# Nanobody replacements at the surface of a Halomonas CxxH/CxxC protein

The nanobody covers a surface of the Halomonas CxxH/CxxC protein made of β-strands and adjoining loops, where acidic side chains lie alongside hydrophobic ones and exposed backbone groups.

Target sequence: MRPITLDLDPQGRRILSCACGTIEIARANDWQEFTIEALDHDLARVTCDRCDRQARLGLDVEPSPSPQPTW

Starting nanobody (VHH) sequence: QVQLVESGGALVQPGGSLRLSCAASGFISGIKTMKWYRQAPGKEREWVAGIMLVRDTTNYEDSVKGRFTISRDDARNTVYLQMNSLKPEDTAVYYCAAAVRIRGIIPWYTTYWGQGTQVTVSS

Folding the sequences together gives this model.
């Protein structure tokens, strides 16, 4: 069971939820209730600032690049 | 980029009080939260208390609620942990930690740690 989960709303906004009941919808480039620490370019440690529960979540730093794959 | 120095650890008797200090220097405008952790011998490090600096919101682990108080002095860039009604199970090395914004990269943070200060509660 993950203590912190990431979801998307219909507009594509990220939602972080903690098992302690803290929920936040991203409205800017910064979170108020959660602290995000980069572990790799697509992996982050997310901490709930109210209870210190932590989870590793897949979070991209920037939007996906142009779809031009190299064969 | 942020340095943290803890002080105030000592030997005290059960029921006593101590105040720990954590002085921050460097890129202090990037600090979002400051926290206290502790680690007793043979145990994993555990969160004790935290303060969110912008909202001035304090949070505590259940076993210390009502006994410990986290506070701040912005003029000295220092966070305190007032520990009252100390018990032998509070014996640990206490660490200060700060979540600091990576300059130019929002919402990403990194954690800086102090070296720790020893608190011993014993008869």
């Amino acid at each position: 069971m993950r203590p912190i989960t990431l979801d998307l709303d219909p507009q594509g906004r990220r939602i972080l939820s903690c098992a302690c009941g803290t929920i936040e919808i991203a409205r800017a480039n910064d979170w108020q209730e959660f602290t995000i620490e980069a572990l790799d370019h697509d992996l982050a440690r997310v901490t709930c600032d109210r209870c210190d529960r932590q989870a590793r979540l897949g979070l991209d730093v920037e939007p996906s690049p142009s779809p031009q794959p190299t064969w | 980029q942020v340095q943290l120095v803890e002080s105030g650890g000592a030997l005290v008797q059960p029921g006593g009080s101590l105040r720990l200090s954590c002085a921050a220097s460097g890129f202090i405008s990037g600090i979002k939260t400051m926290k206290w952790y502790r680690q007793a011998p043979g145990k994993e490090r555990e969160w004790v208390a935290g303060i969110m600096l912008v909202r001035d919101t304090t949070n505590y682990e259940d076993s210390v609620k009502g006994r410990f108080t986290i506070s701040r002095d912005d003029a000295r860039n220092t966070v305190y942990l007032q520990m009252n009604s100390l018990k032998p199970e509070d014996t640990a090395v206490y660490y200060c930690a700060a979540a600091v914004r990576i300059r130019g990269i929002i919402p990403w943070y990194t954690t800086y740690w102090g070296q720790g200060t020893q608190v011993t509660v014993s008869s």

Numbering is sequential along each chain and follows no antibody scheme. Each mutant is made from, and ranked against, the best design so far. All structures and binding effects are computed, and only experiments could confirm them.

## K32R

K32R, in CDR1, is predicted to be very harmful. The original lysine forms a salt bridge with target D49 and hydrogen bonds with target T35 and the backbone of W31 and F34. With arginine, the complex cannot be modelled reliably, which suggests that positive charge alone is insufficient here.

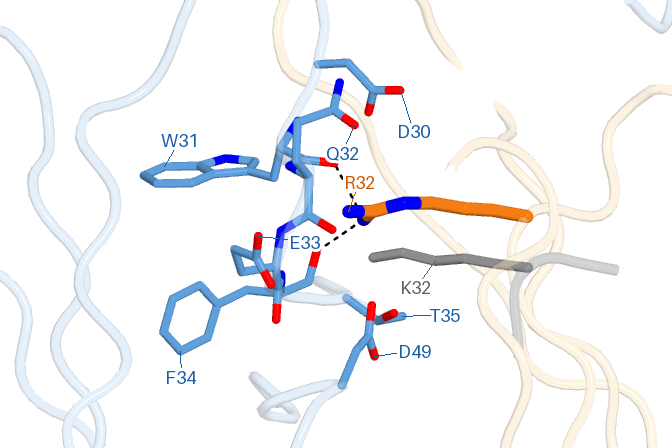
K32R near target W31, F34, T35 and D49, with the old side chain gray, the new one orange and target residues blue. Dashes in these pictures mark polar contacts in a single prediction; the description keeps to bonds found in a majority of the models.

## Y109W

Predicted binding is far weaker with Y109W in CDR3. The tyrosine rests against target T35, while its backbone hydrogen-bonds to that of target I36. The mutant has no dependable binding geometry, and the larger indole may fit poorly beside this backbone pairing.

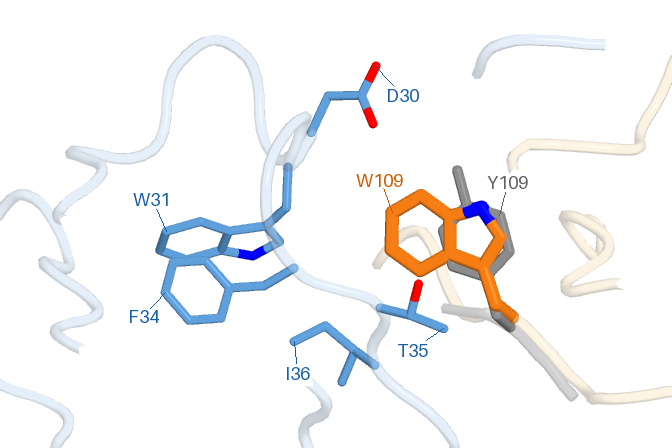
Y109W with target D30, T35 and I36.

## T111K

T111K, in CDR3, is predicted to be harmless but brings no gain and is not kept. Threonine hydrogen-bonds to target E37 through both backbone and side chain, whereas lysine only grazes target E37 and Q54. A new salt bridge between binder K35 and target D49 may offset the loss.

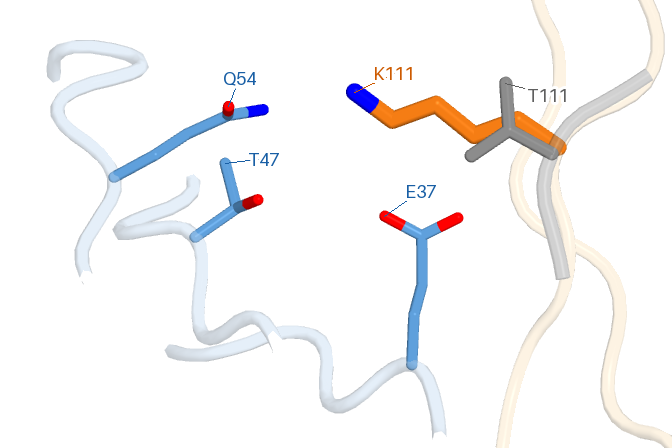
T111K beside target E37, T47 and Q54.

## K32N

The K32N mutant is a much poorer predicted binder, and its placement on the target is uncertain. Asparagine is neutral, so it cannot reproduce the salt bridge to target D49, and it is probably too short to reach all of lysine's hydrogen-bond partners.

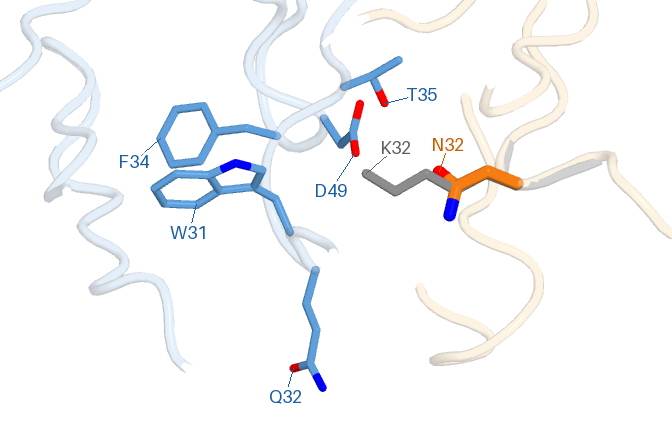
K32N, overlaid on the earlier design's pose, with target W31, F34, T35 and D49.

## N59P

N59P, in CDR2, leaves predicted binding about unchanged and is not carried forward. Proline stays against target R50 but lacks asparagine's hydrogen bond to the target D49 backbone. Possibly in compensation, target D30 gains a salt bridge with binder R101 and contact with binder P107.

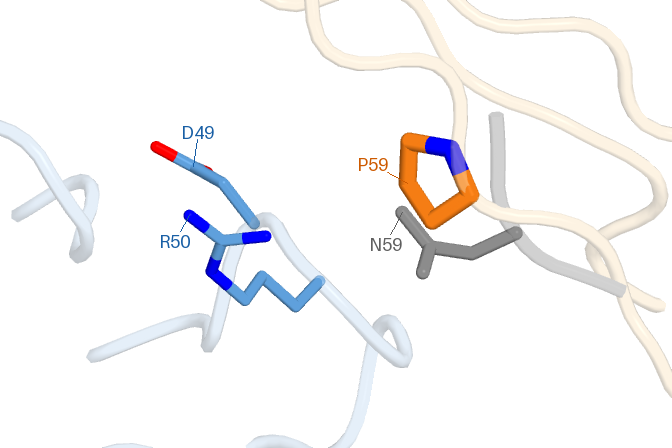
N59P next to target D49 and R50.

## N59W

N59W is expected to hurt binding. Tryptophan lies against target D49 and R50, but the hydrogen bond to the D49 backbone disappears, as does the contact of binder M52 with D49. The bulky ring may disturb its CDR2 neighbor, at a cost that new contact between binder P107 and target D30 does not repay.

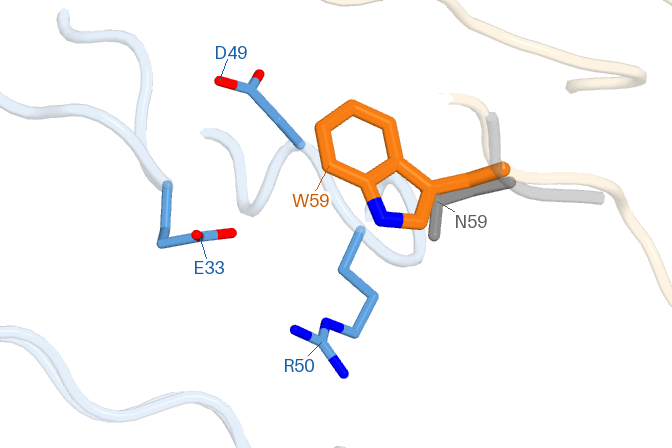
N59W with target E33, D49 and R50.

## W108R

In CDR3, W108R is predicted to diminish binding sharply. Tryptophan covers target I36, E37, A38, A44, D60 and V61, while the arginine mutant yields no trustworthy complex. Despite the acidic residues in this patch, its nonpolar part appears to call for a hydrophobic partner.

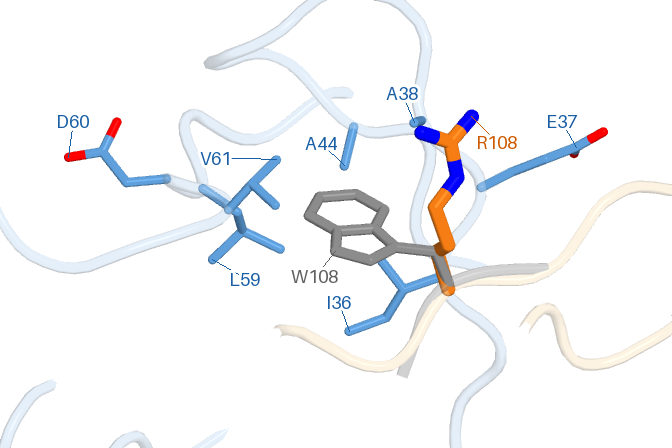
W108R, overlaid on the earlier design's pose, with target I36, E37, A38, A44, D60 and V61.

## T33R

The CDR1 replacement T33R makes predicted binding much weaker. Threonine only brushes target T35 and D49, so lost contacts hardly explain the result. The mutant cannot be placed with confidence, but a long, charged side chain might crowd the site occupied by binder K32.

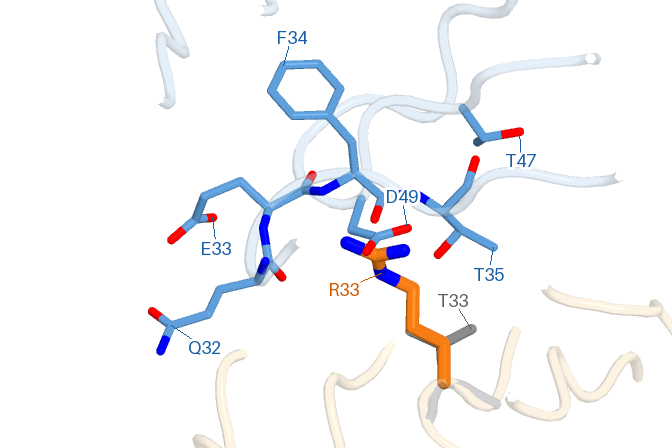
T33R, overlaid on the earlier design's pose, near target T35, T47 and D49.

## R55W and Y109L

Together, R55W and Y109L are predicted to be very harmful. The first removes a CDR2 charge that lies close to the similarly charged target R50, and the second removes the aromatic ring resting on target T35. No reliable complex emerges, and this mutant alone cannot separate their effects.

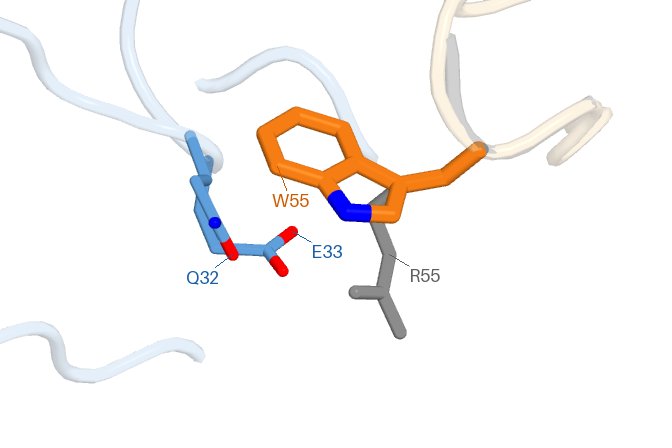
R55W, overlaid on the earlier design's pose, beside target Q32 and E33.

## K32W and T111D

Combining K32W with T111D gives a far poorer predicted binder, with no well-defined binding mode. Tryptophan cannot supply lysine's salt bridge to target D49, and aspartate brings negative charge to where threonine bonds with target E37. Either or both could be responsible.

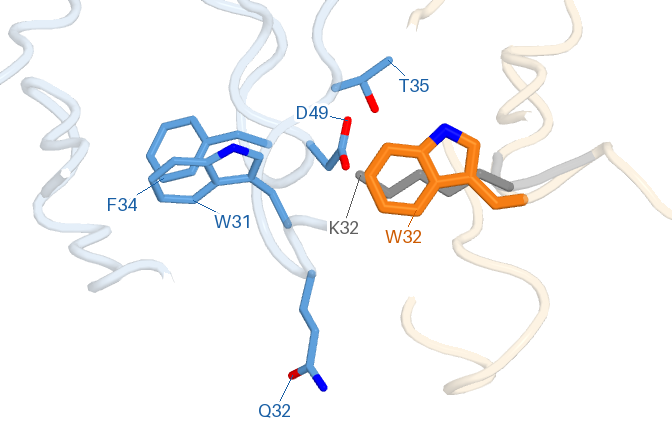
K32W, overlaid on the earlier design's pose, with target W31, F34, T35 and D49.

## Y109L

On its own, Y109L is expected to hurt binding severely, so it could account for the result of its pairing with R55W. The mutant's position on the target is unresolved. Branched leucine may be a poor substitute for the flat tyrosine ring against target T35, and the similar outcome with tryptophan suggests that hydrophobicity alone is not enough.

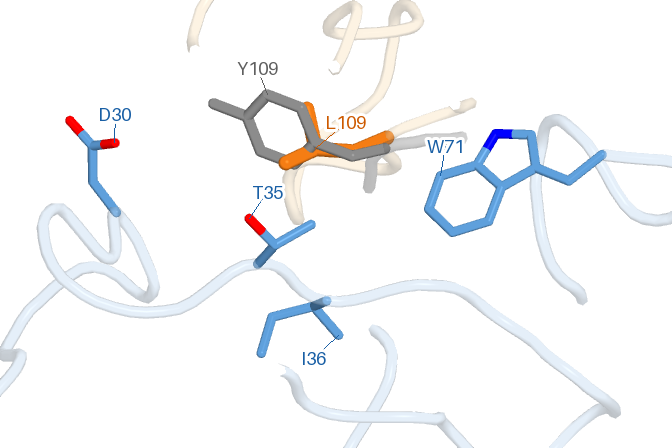
Y109L with target D30, T35, I36 and W71.

## I106P

I106P, in CDR3, is predicted to boost binding, and this mutant becomes the best design so far. Isoleucine makes only glancing contact with target N29, whereas proline settles against target W31. Binder P107 and Y109 also gain contact with target D30. Proline often pairs well with aromatic rings, and its restricted backbone may favor a suitable loop shape.

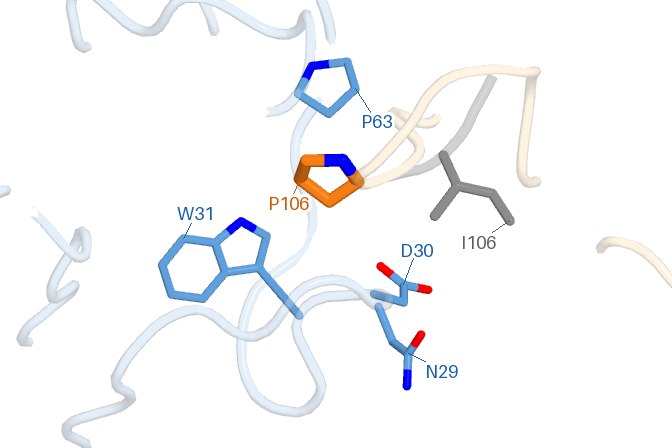
I106P among target N29, D30, W31 and P63.

## N59L

Predicted binding is weaker with N59L. Leucine preserves contact with target R50, but its side chain cannot hydrogen-bond to the target D49 backbone. Proline loses that bond without a penalty, so the contacts do not fully explain this outcome.

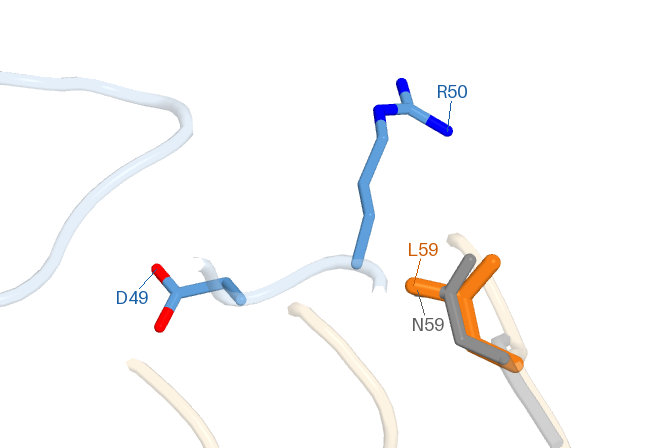
N59L beside target D49 and R50.

## T33V and W108L

The pair T33V and W108L is predicted to be helpful, and both are carried forward with I106P. Valine lies against target D49, as threonine does in the I106P design. In that design binder W108 rests only on target I36, whereas leucine also reaches A38 and V61.

Elsewhere, binder M52 gains contact with target E33, and binder R103 meets target P63 and hydrogen-bonds to the V61 backbone. Binder N59 loses its bond to target D49, and binder Y109 disengages from target D30. A closer fit of leucine to the hydrophobic patch is plausible, although neither replacement is tested alone.

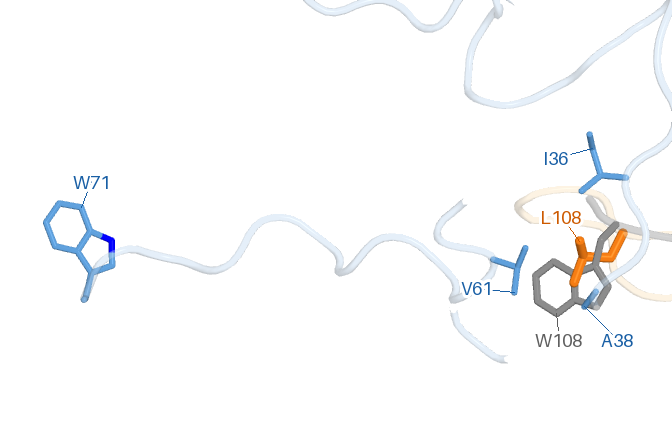
W108L with target I36, A38, V61 and W71.

## N59S

The N59S mutant is a poorer predicted binder. Serine retains asparagine's contact with target R50 and adds a hydrogen bond to its backbone, but binder M52 loses contact with target E33. The added bond apparently does not outweigh the changes around it.

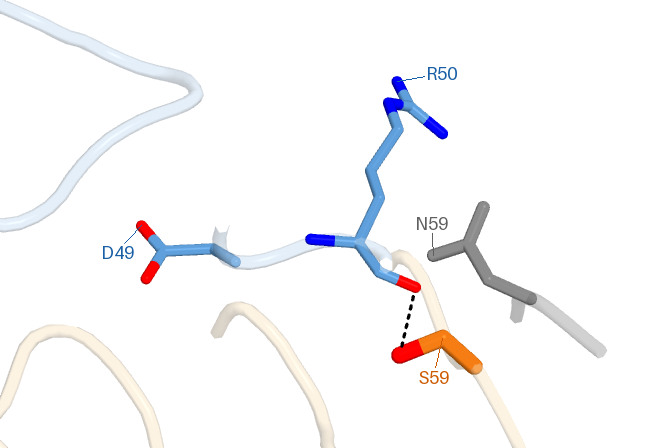
N59S next to target D49 and R50.

## P107G

Predicted binding is stronger with P107G in CDR3, making this the best design so far. Proline sits against target D30, whereas glycine only skims target N29, D30 and I36. Binder Y109 regains its hydrogen bond to target D30, while binder R103 releases target V61 and P63. The flexibility of glycine may let the loop position the tyrosine more favorably.

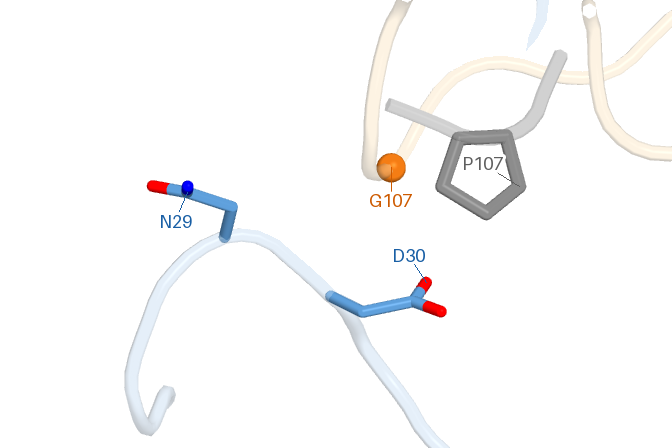
P107G near target N29 and D30.

## M52Y

M52Y, in CDR2, is predicted to diminish binding greatly. Methionine lies against target E33 and D49, and tyrosine exchanges those contacts for a hydrogen bond to the target Q32 backbone. Binder R55 also loses its hydrogen bond to target Q32. A flexible chain probably fits this space better than a rigid ring.

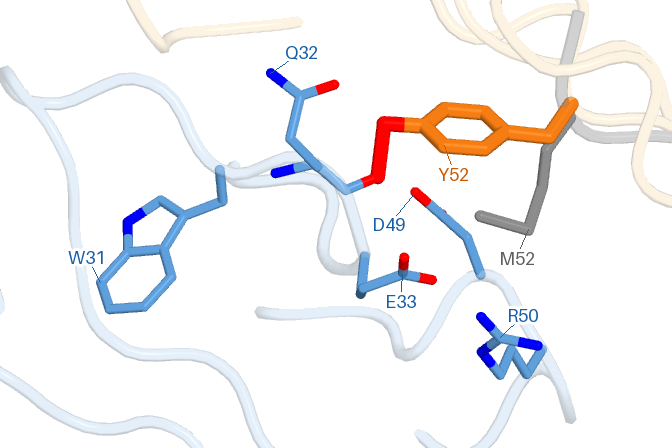
M52Y with target Q32, E33, D49 and R50.

## K32L and G107E

K32L with G107E is expected to hurt binding badly, and the modelled complex is unreliable. Leucine has no polar group to engage target T35, D49 or the nearby backbone. Glutamate removes glycine's flexibility and adds negative charge near target D30. The other mutants at binder position 32 make K32L a likely contributor, but the effects are not separated.

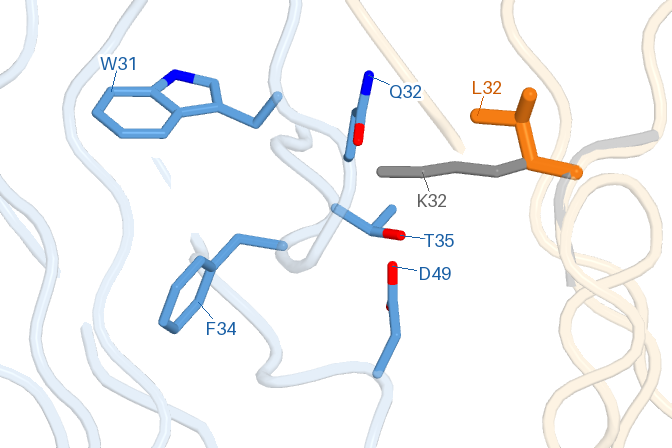
K32L, overlaid on the earlier design's pose, with target W31, F34, T35 and D49.

## G104V and Y109E

The CDR3 pair G104V and Y109E is predicted to be harmful. Binder position 104 has no persistent target contact before or after. Glutamate at 109 keeps the contact with target T35 and the backbone pairing with I36, and adds a hydrogen bond to the I36 backbone, but loses tyrosine's interactions with target D30.

Binder K32 also loses its bond to target T35, while binder R55 and A99 gain contact with target E33 and T35, respectively. Repulsion from the acidic surface may contribute, though an effect of valine on loop shape cannot be excluded.

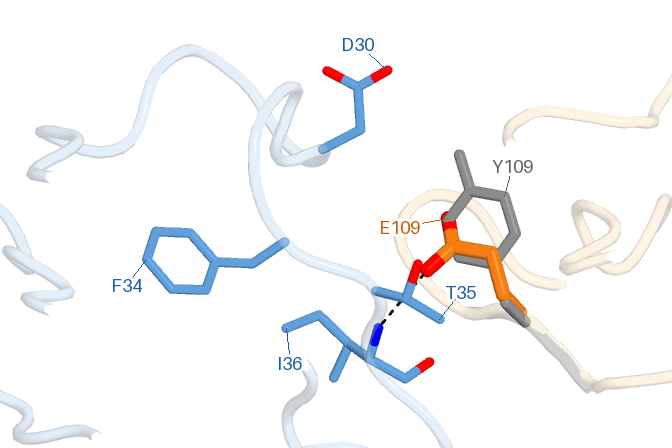
Y109E with target D30, F34, T35 and I36.

## The design with T33V, I106P, P107G and W108L

The best design overall carries T33V, I106P, P107G and W108L. It is a far better predicted binder than the starting nanobody, and its interface is modelled with confidence.

Final sequence: QVQLVESGGALVQPGGSLRLSCAASGFISGIKVMKWYRQAPGKEREWVAGIMLVRDTTNYEDSVKGRFTISRDDARNTVYLQMNSLKPEDTAVYYCAAAVRIRGIPGLYTTYWGQGTQVTVSS

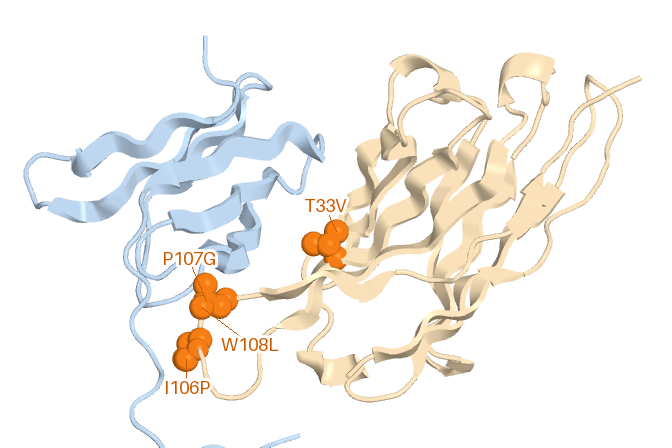
The whole final complex, with the target pale blue, the binder pale orange and side chains that differ from the start as orange spheres.

## What this target wants from a binder

The predictions favor lysine at binder position 32, where it links target D49, T35 and the backbone of W31 and F34. They also favor tyrosine at 109, which rests on target T35, hydrogen-bonds to D30 and pairs its backbone with I36. Binder position 108 suits a hydrophobic side chain facing target I36, A38 and V61, with leucine preferred when accompanied by valine at binder position 33. Proline at 106 and glycine at 107 make little direct contact in the final complex and may act through CDR3 shape.

In CDR2, methionine is favored over tyrosine at 52, and no tested replacement improves on asparagine at 59. Binder K35 and framework residues Y37 and W47 gather around target D52, although their importance is untested. Binder T111 bonds to target E37, but that position tolerates lysine.

The predictions argue against replacing binder K32, even with arginine, and against arginine at 33 or 108, tyrosine at 52, leucine or tryptophan at 109, and tryptophan, leucine or serine at 59. On this acidic surface, they favor side chains that fit the local shape over those that simply add positive charge or bulk.